User: The target is a bacterial uridine kinase.

Target sequence: MAADHPTTPAGGAPEARGRGSRTVILLAGASGSGKSRLAAATGCPRLNLDDFYHDGDHPDLPHTLGIVDWDDPRSWDGEAAVAVVVALCRTGVADVPVYDIGHNRRSGHRLVDLQDAPVLVAEGVFAPEVVGPLRASGVAMDAVYLDRSRTATLLRRFLRDVAERRKPLPVLVRRGLALWRAEPGIRARALALGCRPVSMAEATRAVKAARSDPAG

Starting nanobody, numbered sequentially: QVQLQESGGGLVQAGGSLRLSCAASGGTFSRLIMGWFRQAPGKEREFVAASRGSSGRTYYADSVRGRFTISRDNAKNTVYLEMNSLKPEDTAVYYCAASNRKYYISTLASEYDFWGQGTQVTVSS

Modelled complex:
Amino acid sequence: MAADHPTTPAGGAPEARGRGSRTVILLAGASGSGKSRLAAATGCPRLNLDDFYHDGDHPDLPHTLGIVDWDDPRSWDGEAAVAVVVALCRTGVADVPVYDIGHNRRSGHRLVDLQDAPVLVAEGVFAPEVVGPLRASGVAMDAVYLDRSRTATLLRRFLRDVAERRKPLPVLVRRGLALWRAEPGIRARALALGCRPVSMAEATRAVKAARSDPAG
Amino acid sequence: QVQLQESGGGLVQAGGSLRLSCAASGGTFSRLIMGWFRQAPGKEREFVAASRGSSGRTYYADSVRGRFTISRDNAKNTVYLEMNSLKPEDTAVYYCAASNRKYYISTLASEYDFWGQGTQVTVSS
Repeated sequence: MAADHPTTPAGGAPEARGRGSRTVILLAGASGSGKSRLAAATGCPRLNLDDFYHDGDHPDLPHTLGIVDWDDPRSWDGEAAVAVVVALCRTGVADVPVYDIGHNRRSGHRLVDLQDAPVLVAEGVFAPEVVGPLRASGVAMDAVYLDRSRTATLLRRFLRDVAERRKPLPVLVRRGLALWRAEPGIRARALALGCRPVSMAEATRAVKAARSDPAG
Repeated sequence: QVQLQESGGGLVQAGGSLRLSCAASGGTFSRLIMGWFRQAPGKEREFVAASRGSSGRTYYADSVRGRFTISRDNAKNTVYLEMNSLKPEDTAVYYCAASNRKYYISTLASEYDFWGQGTQVTVSS
């Protein structure tokens, strides 16, 4: 039985594209799912959307149970992230903040220059939040959620956190269990916002397909 | 494997000019991001300027924009920092740095893999 793929005759390709038009692959996934490996494995330039968190002293940060709720999208500067992705896709160059998670503050900048690369991988837990704004901007994009075993994700996160020795073991166990419980909701939100679920192999094929047909 | 050696530092009066050079060996110079950092006594090493070899793109710290010019000569595997309108605040050890990063020029010293030994620049008032 053949797969049912709609054959919509297209949204029109832009009739006049500027030099350097590019496709962004938006890669969402739970922390510990392995999102960061896609750009490395494919050789594509990478934008870490986690660099757009607000500073820890930013006014109006969301709180849950009396502490800053870094899982709430209001903790994260989605407008700046959208502006940077649009600039990268249209001009190939953008000045991007670097966020220091250990100090909850921005610690520097990078001038990102895509050169002749036709594909950018933009990855982060909040990638789904920019699907709508990027679609409205007309940027070519493919939004995906990296779908991994919840148990494997829990184990990778736990081992990473233990190796980094940032928190006591009982804290790491409680955090790991809380994140494991939250993952189905994160996935559901990503899909509702327009991401399609993929394996790593499928994500890699999506990057390769975008590179072969950058005019999209 | 990349080795960097700075030259051209010295003592100069405020308002004066100096040209620093950094000769690179090893690696493929035309693919490197070449940068200059400086460190004044008691301060953290700070970004000054950087140049990407293949595109000629440059990036300058705000404190030196308009006064300093980074340039490179790929045939000589050498990067230059032309410093004009020098101020006493520019007094520091200047370091040449290099990175193999393909898609970005960073202001963070931790993102540069190769370093020279430094050359002293002293600007007298």

Every structure and binding outcome here comes from computation rather than experiment.

How does the first design fare, with Tyr103Phe, Tyr104Glu and Leu108Val in CDR3?

Reply: It comes out ahead of the start in the prediction and becomes the running best. Glu104 still rests against target Arg110 and Val112, adding a salt bridge to the arginine. Phe103 keeps its backbone hydrogen bond with target Asp113 but loses target Ala117, while Val108 retains leucine's partners. The charge pairing may help, though no change is isolated.

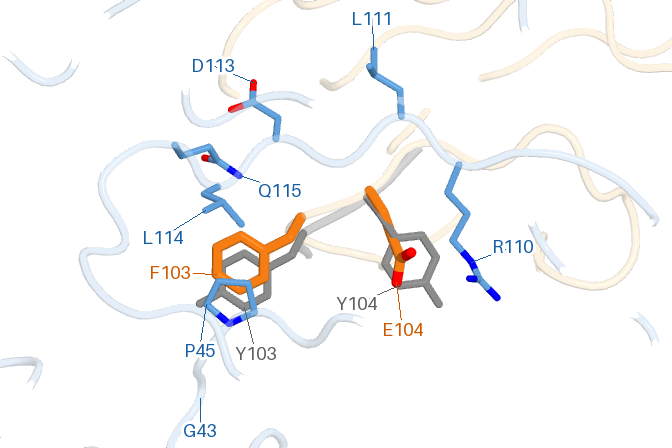
Tyr103Phe and Tyr104Glu near target Pro45, Arg110 and Leu114, with old side chains overlaid in gray, new ones orange and target residues blue. The close-ups each come from a single predicted structure, whose polar contacts are dashed; the description keeps to bonds found in a majority of the models.

User: What about Arg57Pro in CDR2, with Arg101Lys and Glu104Arg in CDR3?

Reply: The prediction puts this far behind the running best, with no reliable placement. Arg57 and Glu104 had formed salt bridges with target Asp113 and Arg110 respectively. Proline cannot supply the former, and Arg104 would probably repel the target's arginine.

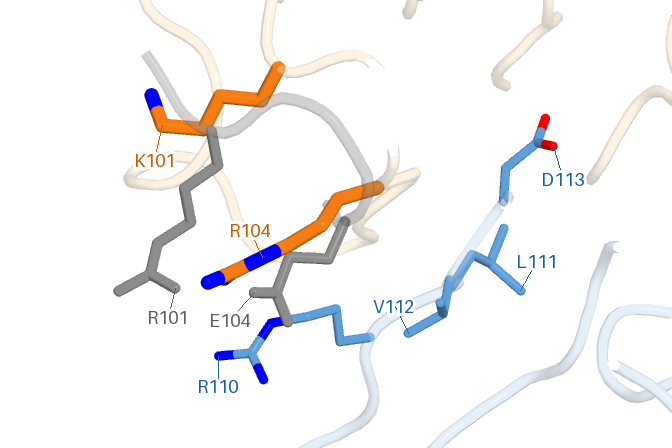
Glu104Arg and Arg101Lys beside target Arg110 through Asp113.

User: And Phe103Pro alone?

Reply: It comes out far behind, and its modelled position is uncertain. Phe103 had nestled against target Pro45 and Leu114 while bonding to the backbone of target Asp113. Proline lacks both the aromatic ring and a backbone amide hydrogen, so it plausibly disrupts packing and pairing together.

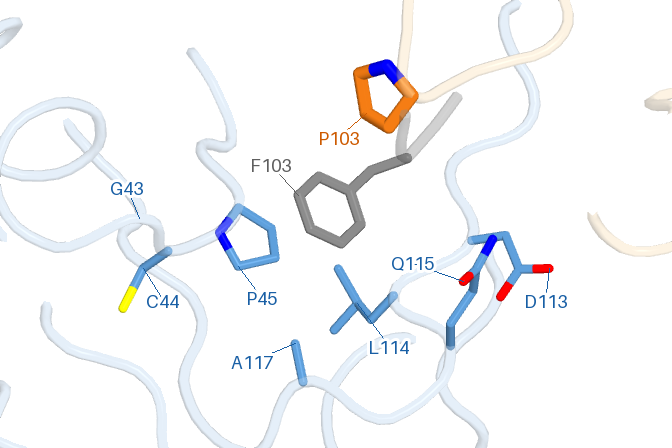
Phe103Pro near target Pro45, Asp113 and Leu114.

User: What does Glu104Asp do?

Reply: This design comes out ahead in the prediction and is the new running best. The shorter acid still touches target Arg110 and Val112 but gives up the salt bridge, while binder Tyr59 gains contact with target His109. That bridge appears dispensable, though the contacts do not clearly explain the gain.

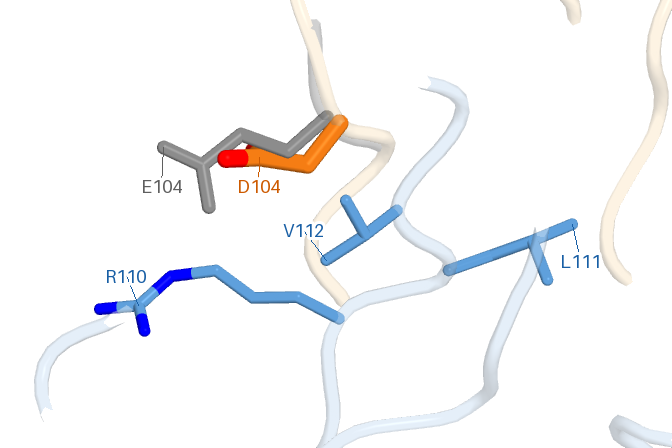
Glu104Asp beside target Arg110, Leu111 and Val112.

User: How about Lys102Pro, Ile105Leu and Glu111Asp, all in CDR3?

Reply: Together they land far behind in the prediction, without a dependable pose. Previously, Lys102 and Ile105 made backbone hydrogen bonds to target Gln115 and Leu111, and Glu111 formed a salt bridge with target Arg110. Proline might distort the loop, and aspartate might fall short of the arginine.

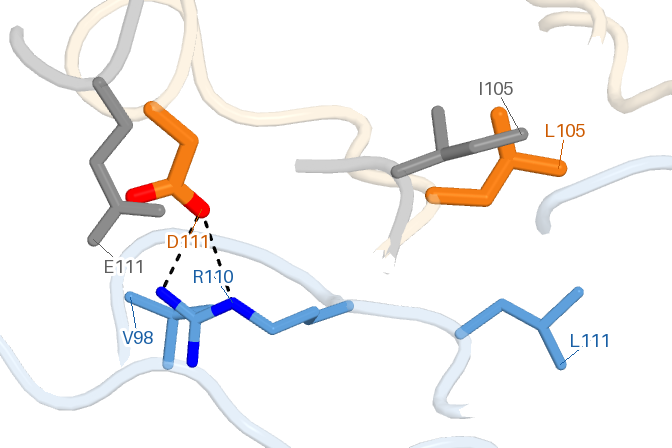
Ile105Leu and Glu111Asp with target Val98, Arg110 and Leu111.

User: And Ile105Leu by itself?

Reply: It too comes out far behind in the prediction. Leucine preserves the backbone bond with target Leu111 and adds packing there. Binder Arg57 gains contact with target Asp113, while binder Tyr59 loses target His109. These shifts hardly explain the drop; perhaps isoleucine's branching near the backbone steadies an extended strand.

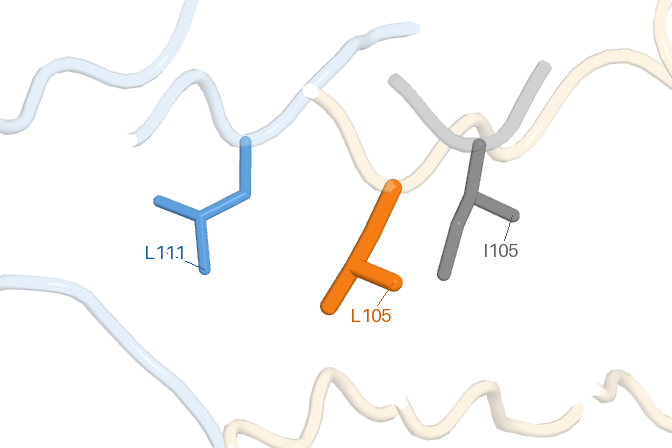
Ile105Leu next to target Leu111.

User: What happens with Ile33Val in CDR1, Arg52Ser in CDR2 and Ala109Pro in CDR3?

Reply: The prediction places this design ahead, making it the running best. Arg52 had only grazed target Gln115, and none of the new residues touches the target consistently. However, binder Ser55 now meets target Asp113 and Gln115, and binder Arg57 leans on that aspartate, although Tyr59 leaves target His109. The benefit may be indirect, through how the loops settle.

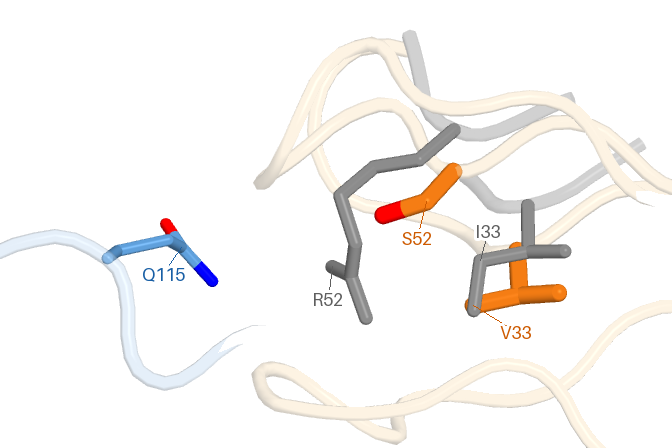
Arg52Ser and Ile33Val, shown with target Gln115.

User: What about Ser55Gly, Asp104Tyr and Val108Leu?

Reply: They come out far behind the new running best in the prediction, and the binder shifts. Gly55 loses serine's contacts with target Asp113 and Gln115. Tyr104 adds a hydrogen bond to the backbone of target Arg46, and Leu108 keeps valine's partners. Losing the serine, or the acid beside target Arg110, may be the cost.

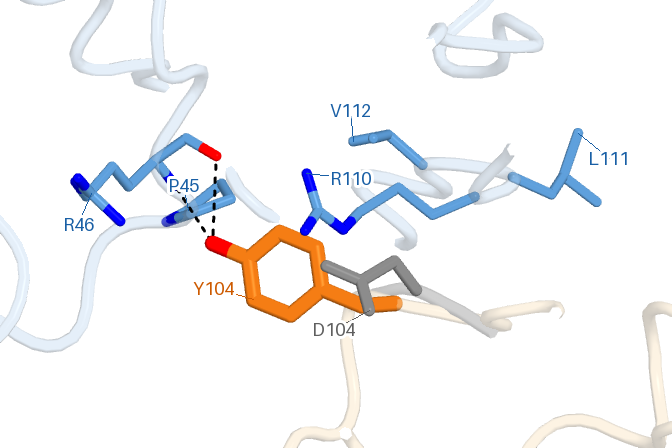
Asp104Tyr among target Arg46, Arg110 and Val112.

User: And Arg101Tyr, Thr107Gln and Glu111Trp in CDR3?

Reply: This design falls far behind in the prediction and cannot be placed with confidence. Arg101 had sat near target Arg110, Glu111 had paired with that arginine, and Thr107 had hydrogen-bonded to the backbone of target His109. Tryptophan removes the charge pairing, and the bulkier residues may crowd the target strand.

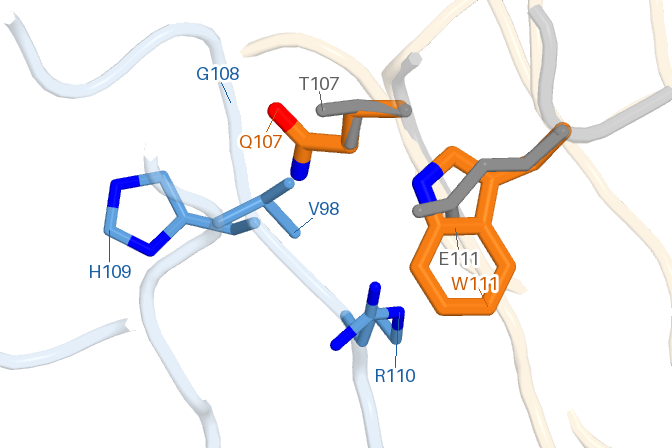
Thr107Gln and Glu111Trp overlaid on the earlier pose, near target Val98, His109 and Arg110.

User: How do Ser54Gly and Tyr59Arg in CDR2 fare with Phe103Asn?

Reply: In the prediction, they come out far behind. Position 54 still just brushes target Gln115. Arg59 turns a hydrogen bond with target Asp95 into a salt bridge but loses target Leu111. Asn103 abandons target Pro45, Leu114 and Ala117, and backbone bonds from binder positions 102 and 103 disappear. A small polar residue probably suits that hydrophobic patch poorly.

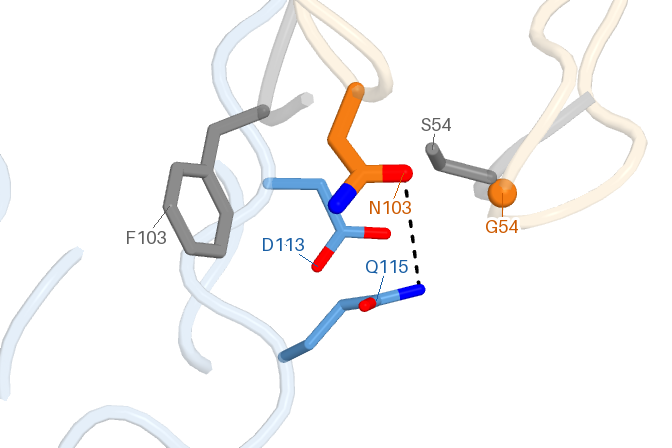
Phe103Asn and Ser54Gly near target Asp113 and Gln115, with the old binder overlaid on the new pose.

User: What of Ser55Asn, Tyr59Phe and Ile105Thr?

Reply: This one comes out behind in the prediction. Asn55 trades serine's packing for a hydrogen bond to target Asp113, and Thr105 maintains the backbone pairing. Phe59 still touches target Leu111 but has no hydroxyl for target Asp95, which may contribute to the decline.

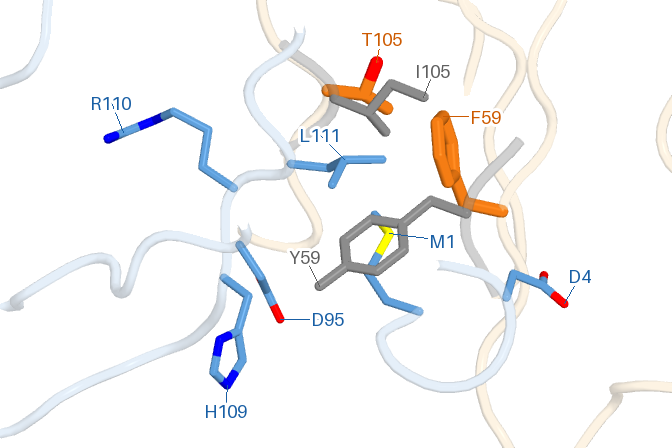
Tyr59Phe and Ile105Thr with target Met1, Asp95 and Leu111.

User: And Ser54Gln, Ser55Asp and Ile105Phe?

Reply: The prediction leaves them far behind, with no trustworthy pose. Ser55 had lain against target Asp113, where another acid would likely be repelled. Phenylalanine could also disturb the backbone pairing Ile105 had with target Leu111.

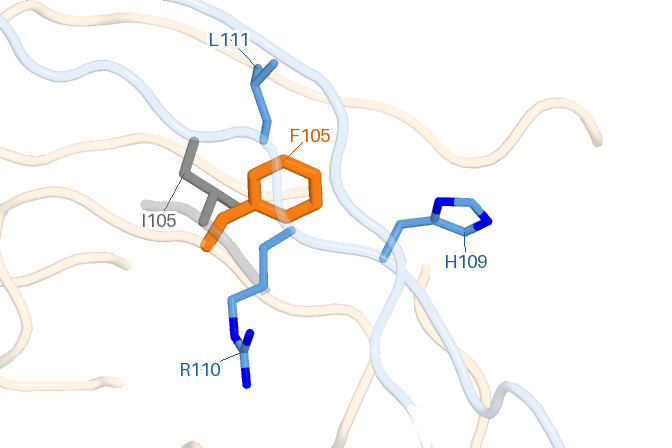
Ile105Phe overlaid on the earlier pose, beside target His109, Arg110 and Leu111.

User: What do Tyr59Gly, Arg101Gly and Phe103Tyr give?

Reply: A design that comes out far behind in the prediction. Neither glycine holds a target contact, so Tyr59's links to target Asp95 and Leu111 vanish. Tyr103 meets target Arg110 instead of the hydrophobic patch. Since tyrosine occupies that patch in the starting design, the glycines may be responsible for the rearrangement.

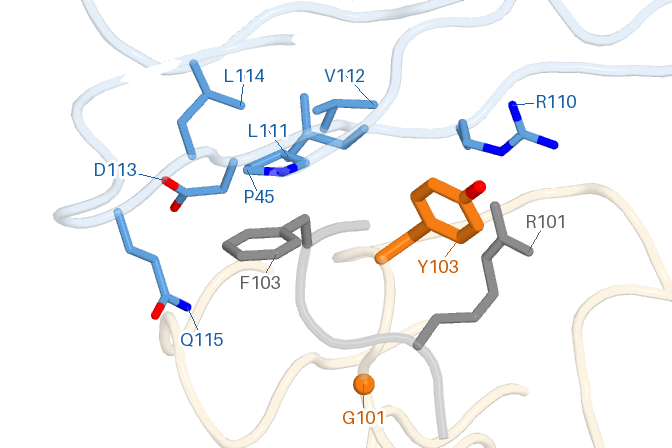
Phe103Tyr and Arg101Gly with target Pro45, Arg110 and Leu114.

User: How about Arg101Ile alone?

Reply: It ends up far behind in the prediction, despite removing a positive charge near target Arg110. Ile101 makes no lasting target contact, while binder Asp104 gains a salt bridge to that arginine and loses target Val112. The contacts leave the large drop unexplained; Arg101 might support the loop's shape.

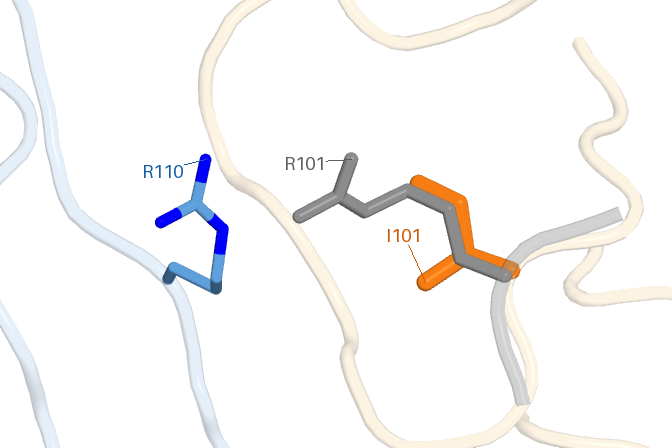
Arg101Ile near target Arg110.

User: And Asp104Tyr, Ile105Phe and Glu111Asp?

Reply: These come out far behind in the prediction, with the binding position unresolved. Asp104 and Glu111 had both engaged target Arg110. Removing one acid and shortening the other may undermine that arrangement, while Phe105 may fit poorly beside target Leu111.

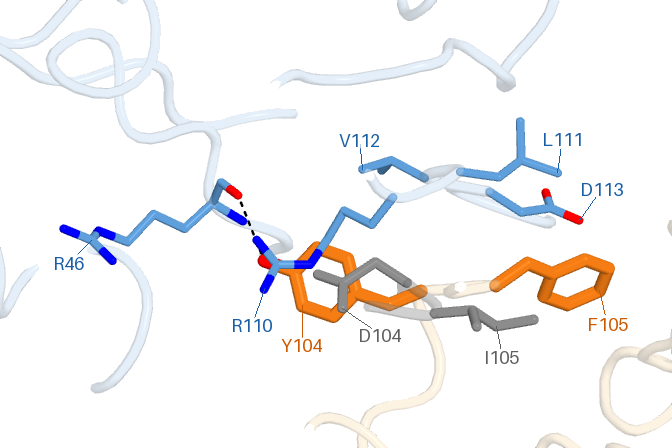
Asp104Tyr and Ile105Phe near target Arg110, Leu111 and Val112.

User: Which design is best overall, and what does this target want?

Reply: The best carries Ile33Val, Arg52Ser, Tyr103Phe, Tyr104Asp, Leu108Val and Ala109Pro. It comes out far ahead of the start in the prediction, with a confidently modelled interface.

Final sequence: QVQLQESGGGLVQAGGSLRLSCAASGGTFSRLVMGWFRQAPGKEREFVAASSGSSGRTYYADSVRGRFTISRDNAKNTVYLEMNSLKPEDTAVYYCAASNRKFDISTVPSEYDFWGQGTQVTVSS

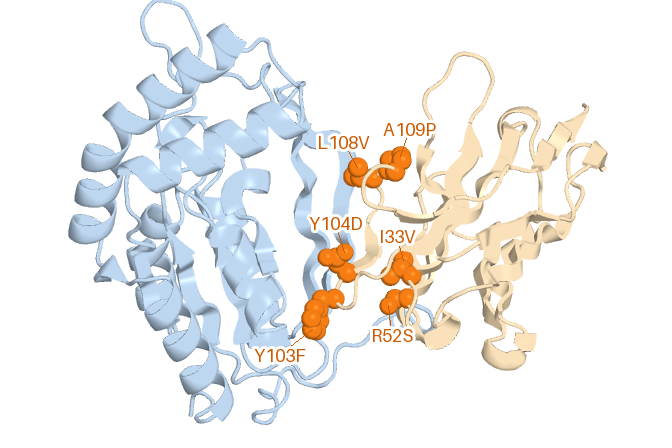
The final complex, with the target pale blue, the binder pale orange and side chains differing from the start as orange spheres.

The predictions favor a CDR3 whose backbone at 103, 105 and 107 pairs with target Asp113, Leu111 and His109. They favor an aromatic ring at 103 against target Pro45 and Leu114, isoleucine at 105, and binder Asp104 and Glu111 around target Arg110. In CDR2, the preferred design sets Ser55 and Arg57 against target Asp113 and offers Tyr59's hydroxyl to target Asp95.

Single changes argue against proline at 103, leucine at 105 and isoleucine at 101. Combined changes suggest, less firmly, avoiding arginine or tyrosine at 104, an acid at 55, and replacements for Tyr59 or Glu111.